# Substitutions in a minibinder against UreD

An arginine on a β-strand, its long side chain offering both a charge and a surface for packing, distinguished this site on the urease accessory protein UreD from Hyphomicrobiales. Further arginines and several hydrophobic patches surrounded it. All structures and changes in binding described here were computed, not measured.

Target sequence: MTGIAATHMQRSHGKGTLAVKRAAGRTRIDRLHQSGNAKIRVPGTHTDALEAVLINTSGGVTGGDTLSWTIESGPGTNAIISTQACERIYRSAGDTGRQNTAIRVESGATLFWLPQETILFDGGRFVRALEVDLADDARFVGLETLILGREAMGETVASGLYRDRWRIRRAGALVHAEDFRIDPEGEPCVTAAAVLGGNRVAATLVVATGDDAERLDLAVAKARDLLDGTAAGISRIGEGAGGRIVVRAAAPTSHALRKRLLPLLSLFLDGRPLPRTWSL

Starting binder: MIVEPKIGKRLYYLLDDENDELYAIDEDGKKYTYDEFLEFVEAADDSGNPEDEVEMYIHFEKR

In silico complex, binder last:
Amino acid sequence: MTGIAATHMQRSHGKGTLAVKRAAGRTRIDRLHQSGNAKIRVPGTHTDALEAVLINTSGGVTGGDTLSWTIESGPGTNAIISTQACERIYRSAGDTGRQNTAIRVESGATLFWLPQETILFDGGRFVRALEVDLADDARFVGLETLILGREAMGETVASGLYRDRWRIRRAGALVHAEDFRIDPEGEPCVTAAAVLGGNRVAATLVVATGDDAERLDLAVAKARDLLDGTAAGISRIGEGAGGRIVVRAAAPTSHALRKRLLPLLSLFLDGRPLPRTWSL
Amino acid sequence: MIVEPKIGKRLYYLLDDENDELYAIDEDGKKYTYDEFLEFVEAADDSGNPEDEVEMYIHFEKR
Repeated sequence: MTGIAATHMQRSHGKGTLAVKRAAGRTRIDRLHQSGNAKIRVPGTHTDALEAVLINTSGGVTGGDTLSWTIESGPGTNAIISTQACERIYRSAGDTGRQNTAIRVESGATLFWLPQETILFDGGRFVRALEVDLADDARFVGLETLILGREAMGETVASGLYRDRWRIRRAGALVHAEDFRIDPEGEPCVTAAAVLGGNRVAATLVVATGDDAERLDLAVAKARDLLDGTAAGISRIGEGAGGRIVVRAAAPTSHALRKRLLPLLSLFLDGRPLPRTWSL
Repeated sequence: MIVEPKIGKRLYYLLDDENDELYAIDEDGKKYTYDEFLEFVEAADDSGNPEDEVEMYIHFEKR
């Protein structure tokens, strides 16, 4: 009897779509669709920016789950996207959880992609992809943060799979790619400890605003002061259409890394407030 | 421009903020500029063959 080898757990399939438009001098909802365990909340703000909070009502991801987000920033819009809570990647019985995020930022628009951290449990199996399509003059700031294991439990992530792929295009050309992977069950075995140098938390931030190199270099100089004493690097990479700031940061705890990230995010928000989900 | 996908090879994705450079190196120590890396990645993506995918790892130096 071999049919029991497959775990017949109920899988969650969440899909959320938010499109925004500029109308009456502000950013407003154009389309909003949500299904399954994906919910989108758009709280009121006192600013020109629309703030949206993405919610996984299941409280985490298990093997076989799918979660898809589609964000479309229409021309001249300004939006800040975050998540209600950290994403939890639970131990899998064998299947892989999947999250796909597609972002389109049209001419003159600015989008901040600032999800809360993802927590990988021991034995979690998770792949995600971020696809970002920028118009020639569009502005994008994106962050992803990984936490290895539940800190309160002292958990070691010794099994499972984690993959995080980024593809950022400007005017149809690929300008940034990521393919971050932890595969402790592979041959050869690549553990989280080996990849992160003993740190438990890592973040990548990309600032693709289309500013010229001189303006980006000034921002890098300010940001370097904020990161001093952290296992982090920051540089302007590329020029012209491909020019952007890249930050890599790691820390022993999520609290330690967030303490450094908050002022950095405030710098790139350029007078916009941190999203409410990051303020507390 | 010549792009050679690295099937089954590991690439380390390195940020050298002293020289403002993002690059990759393979297990034999061969360095790829980020532009070369992007072309390699795009060619692998266009193939649609998972065996053409690049394995990439963040490398942090322990202080």

Residues numbered up to 63 belong to the binder, and higher numbers to the target. Initially, the binder's helix laid Tyr34, Leu38 and Val41 against the target strand spanning Leu174 to Ala177. Glu42, Asp45 and Glu53 paired with target arginines, while Ile58 and Phe60 rested on Arg248. Each variant was made from, and compared with, the best design so far, called the reference.

## 1. D16T and I58F

The D16T, I58F variant was predicted to bind the target better, and it became the reference. Asp16 had only grazed Ser235, whereas Thr16 lay against it and formed a hydrogen bond. Phe58 kept the isoleucine's contact with Arg248 but exchanged Phe180 for Glu178. The binder also shifted, and Asp35 gained a salt bridge to Arg244. Neither substitution could be credited alone.

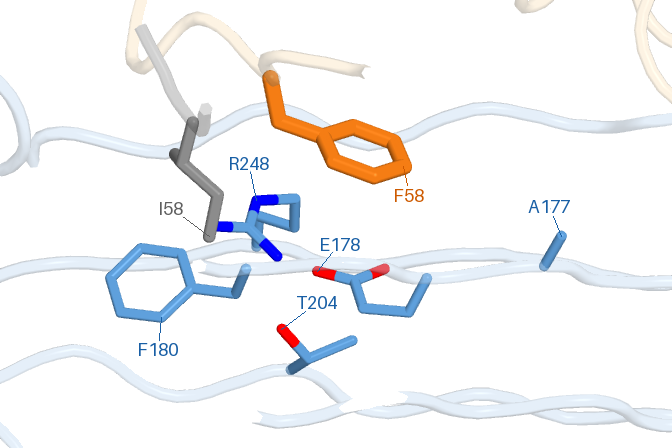
I58F, with the old side chain in gray, the new in orange, and target residues including Glu178, Phe180 and Arg248 in blue. Only one of the repeated predictions is pictured each time, with dashes for its possible hydrogen bonds; the text follows the consensus of the predictions, so the two can differ.

## 2. D20G and D35L

Predicted affinity after D20G and D35L stood far below that of the reference. Asp20 had formed a salt bridge with Arg224, and Asp35 another with Arg244. The variant could not be placed reliably, perhaps because neither glycine nor leucine can complement an arginine's charge.

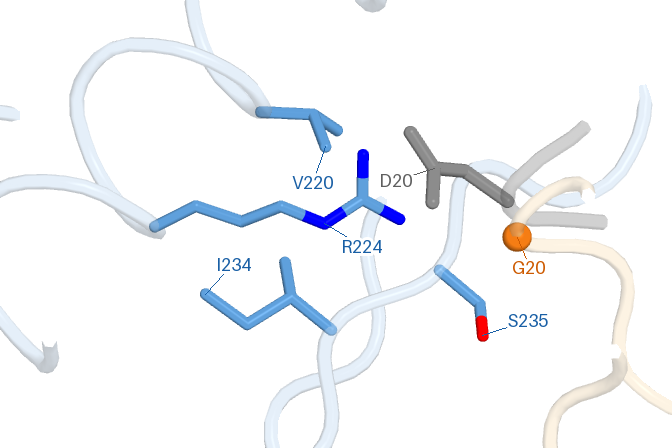
D20G beside target Val220, Arg224 and Ser235.

## 3. D45L and F58M

Consider D45L with F58M. Relative to the reference, computed affinity was greatly lowered, and no dependable complex emerged. Asp45 had bridged Arg165 and Arg167, while Phe58 had lain against Glu178 and Arg248. Losing the carboxylate, the aromatic ring or both might have been responsible.

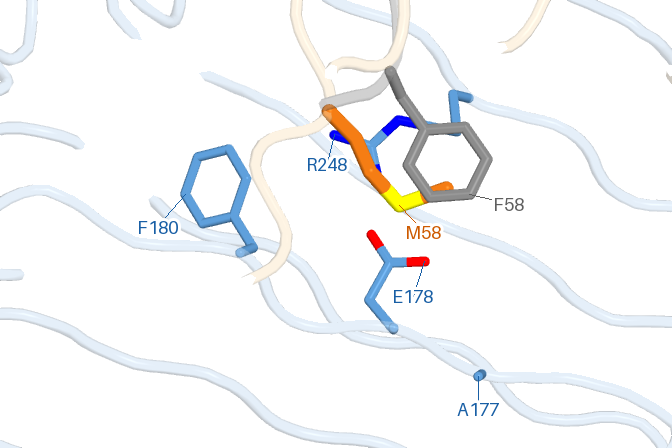
F58M, overlaid on the earlier pose, near target Glu178, Phe180 and Arg248.

## 4. Y34F, D35M and F60G

The modelled effect of Y34F, D35M and F60G was highly unfavorable for binding. Three features disappeared together: the tyrosine hydroxyl that bonded to the Ala177 backbone, the charge facing Arg244, and the ring nestled among Leu196, Ala202 and Arg248 to Ala250. The binder's placement became uncertain, and the individual costs could not be separated.

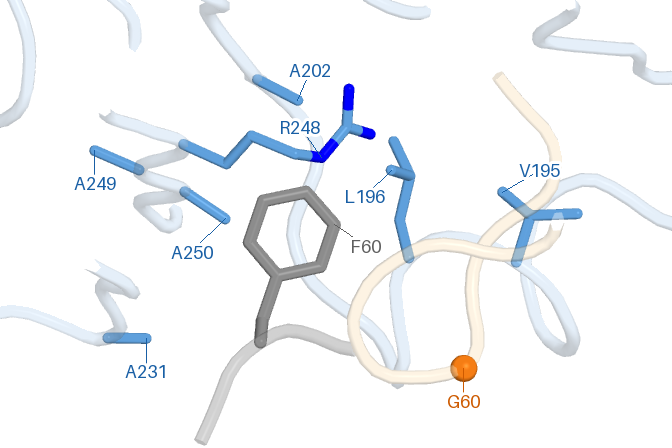
F60G, overlaid on the earlier pose, among target Leu196, Ala202, Arg248 and Ala250.

## 5. D20N, E55V and K62D

With D20N, E55V and K62D, the binder was expected to bind better, and all three were carried forward. Asn20 replaced the salt bridge to Arg224 with a hydrogen bond, while Asp62, replacing a lysine that had scarcely reached the target, paired with that arginine. Similarly, Val55 traded a salt bridge for packing against Arg181, which Glu53 now engaged. Both arginines thus kept an acidic partner, plausibly making the neutral replacements affordable.

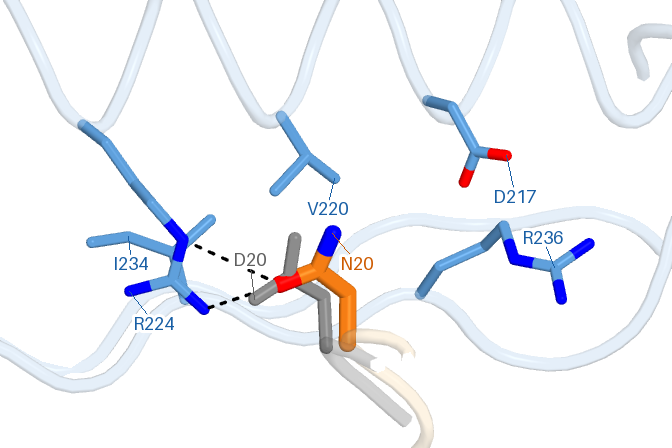
D20N near target Val220, Arg224 and Arg236.

## 6. T16Y and H59L

After T16Y and H59L, computed affinity fell below that of the reference. Tyr16 gave up the threonine's hydrogen bond to Ser235 for bonds to the backbones of Gly233 and Val246. Position 59 remained peripheral. Meanwhile, Asn20 lost its contact with Val220 and its hydrogen bond to Arg224, suggesting that the bulky ring was accommodated at a neighbor's expense.

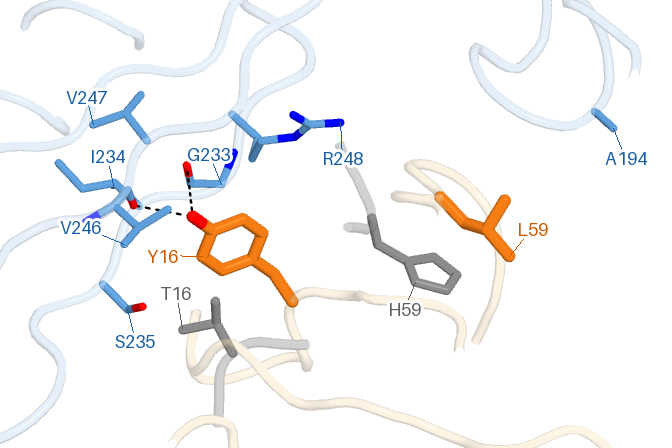
T16Y and H59L with target Ala194, Gly233, Ser235 and Val246.

## 7. K9Y, L38K and V54K

Take K9Y, L38K and V54K. Predicted affinity was sharply lowered, with no credible binding geometry. Lys9 had bonded to the Glu187 backbone, Leu38 had covered Leu174 to Ala177, and Val54 had brushed Asp179. A lysine in place of the packed leucine, on an already arginine-rich surface, was a likely liability, although it was not tested alone.

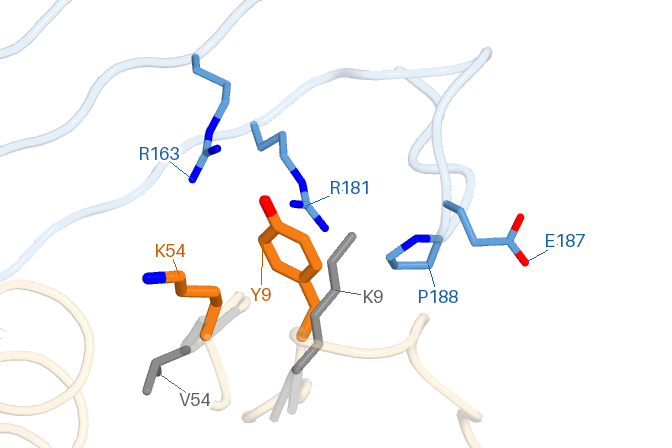
K9Y and V54K, overlaid on the earlier pose, near target Arg163, Arg181 and Glu187.

## 8. T16D and V41E

Together, T16D and V41E were strongly unfavorable for predicted binding and left the complex unresolved. Thr16 had bonded to Ser235, and Val41 had fitted against Arg167, Leu174 and Ala177. Because the starting design had docked with Asp16, suspicion fell more on Glu41, which brought a charge into a partly nonpolar contact.

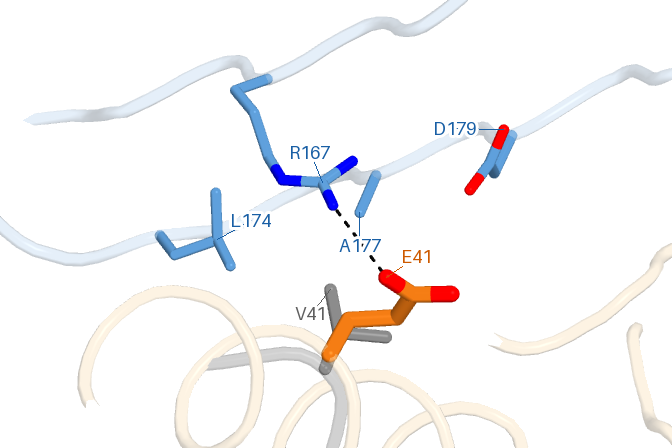
V41E among target Arg167, Leu174, Ala177 and Asp179.

## 9. N20G and F58A

The N20G, F58A variant was predicted to bind less well than the reference. Gly20 preserved the main-chain hydrogen bond to Arg236, which needs no side chain, but lost Val220 and Arg224. Ala58 still met Arg248 but no longer reached Glu178, and Val55 parted from Arg181. The smaller side chains probably left the interface less well filled.

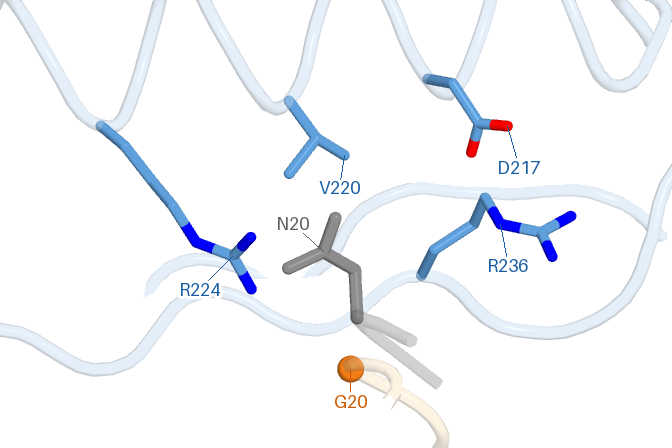
N20G beside target Val220, Arg224 and Arg236.

## 10. L38N and D45E

Modelled affinity after L38N and D45E lay far beneath that of the reference, and no trustworthy arrangement was found. Asparagine offered a polar amide where leucine had covered Leu174 and Val175. Glu45 retained the charge that had paired with Arg165 and Arg167, but its extra methylene might have spoiled the geometry.

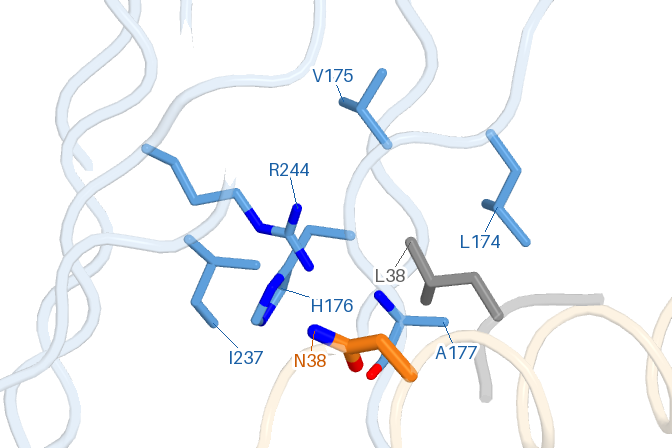
L38N with target Leu174 to Ala177, Ile237 and Arg244.

## 11. P5V and E21I

Consider P5V with E21I. Predicted affinity was greatly raised, and this variant became the reference. Ile21 packed against Arg236 where glutamate had formed a salt bridge, illustrating that arginine can also serve as a packing surface. Position 5 made no persistent target contact before or after, yet Met1 gained contacts with Gly233 and Arg248, and Val3 with Arg248. Valine suits a β-strand better than proline and may have helped settle the binder's amino terminus, although the contacts could not establish this.

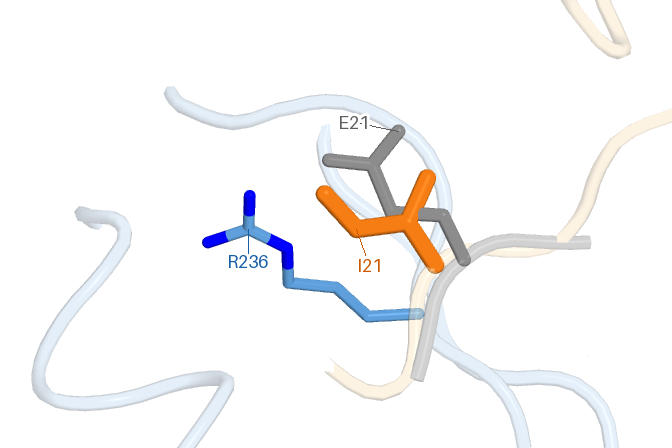
E21I beside target Arg236.

## 12. Y34E and L38A

The computed effect of Y34E and L38A on binding was very unfavorable. Glu34 gained a salt bridge to Arg244 but surrendered the tyrosine's bond to Ala177 and its contact with Ile237. Ala38 reached Leu174 but no longer Val175 or His176. The binder shifted, and Thr16 left Ser235. The new ion pair apparently could not repay these losses.

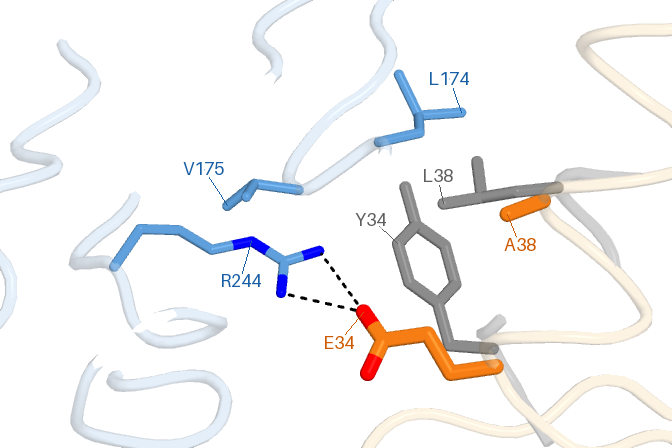
Y34E and L38A, with the old binder overlaid on the new pose, near target Leu174, Val175 and Arg244.

## 13. Y34V and E53Q

The Y34V, E53Q variant was expected to bind much worse, and its position on the target was uncertain. Valine lacked the reach and hydroxyl with which Tyr34 had engaged Ile237 and Ala177. Glutamine lacked the charge with which Glu53 had paired with Arg163 and Arg181. Either loss could have contributed.

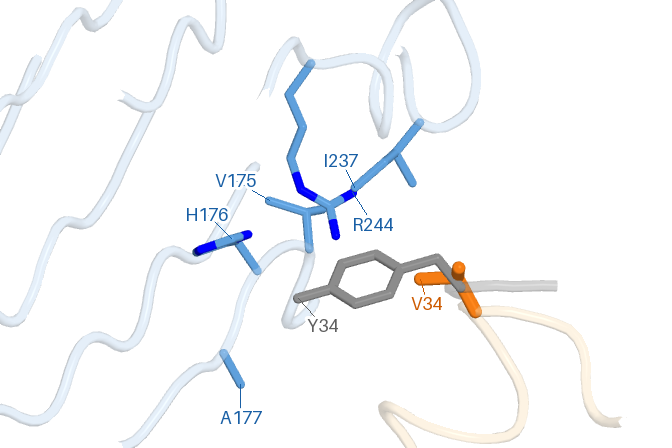
Y34V near target His176, Ala177 and Ile237.

## 14. L22R, D35Q and F60L

Predicted affinity after L22R, D35Q and F60L stood far below that of the reference. Arg22 only skimmed Ser235 and Ile237, losing the leucine's packing and its main-chain bond to Arg236. Gln35 forfeited the salt bridge to Arg244. Leu60 hardly engaged the patch that phenylalanine had filled. All three contacts weakened, so no single cause could be assigned.

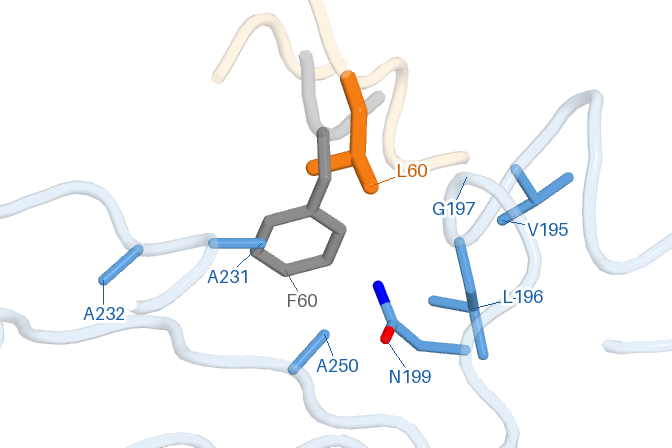
F60L among target Val195, Leu196, Ala231 and Ala250.

## The resulting design and the target's preferences

Variant 11 was the best overall and was predicted to bind far better than the starting design. It carried P5V, D16T, D20N, E21I, E55V, I58F and K62D.

Final binder: MIVEVKIGKRLYYLLTDENNILYAIDEDGKKYTYDEFLEFVEAADDSGNPEDEVVMYFHFEDR

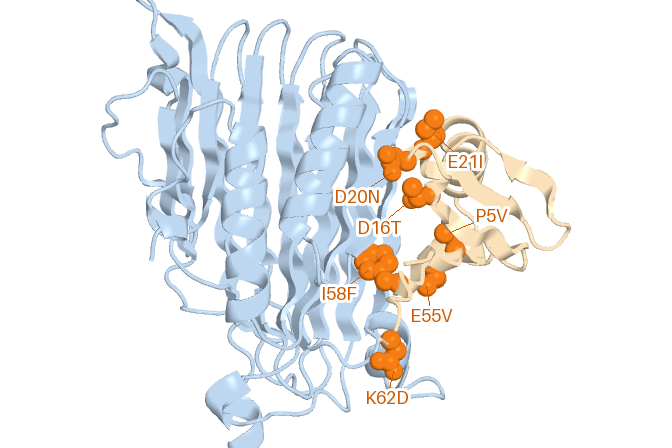
The final complex, with the target in pale blue, the binder in pale orange and the substituted side chains as orange spheres.

The predictions favored a packed interface built on Tyr34 and Leu38 against the Leu174 to Ala177 strand, aliphatic residues at 21 and 22 along Ser235 to Ile237, and aromatic rings at 58 and 60 around Arg248. Compact, neutral hydrogen-bonding side chains suited positions 16 and 20, and valine appeared suitable at 5, 41 and 55. Acids at 35, 42, 45 and 53 complemented the target's arginines.

Because substitutions always came in groups, these preferences remained inferences. The predictions argued against polar or small residues at 38, removal of the aromatic rings, and neutralizing the acids at 35, 45 or 53. They also cautioned against giving up close packing merely to gain a salt bridge.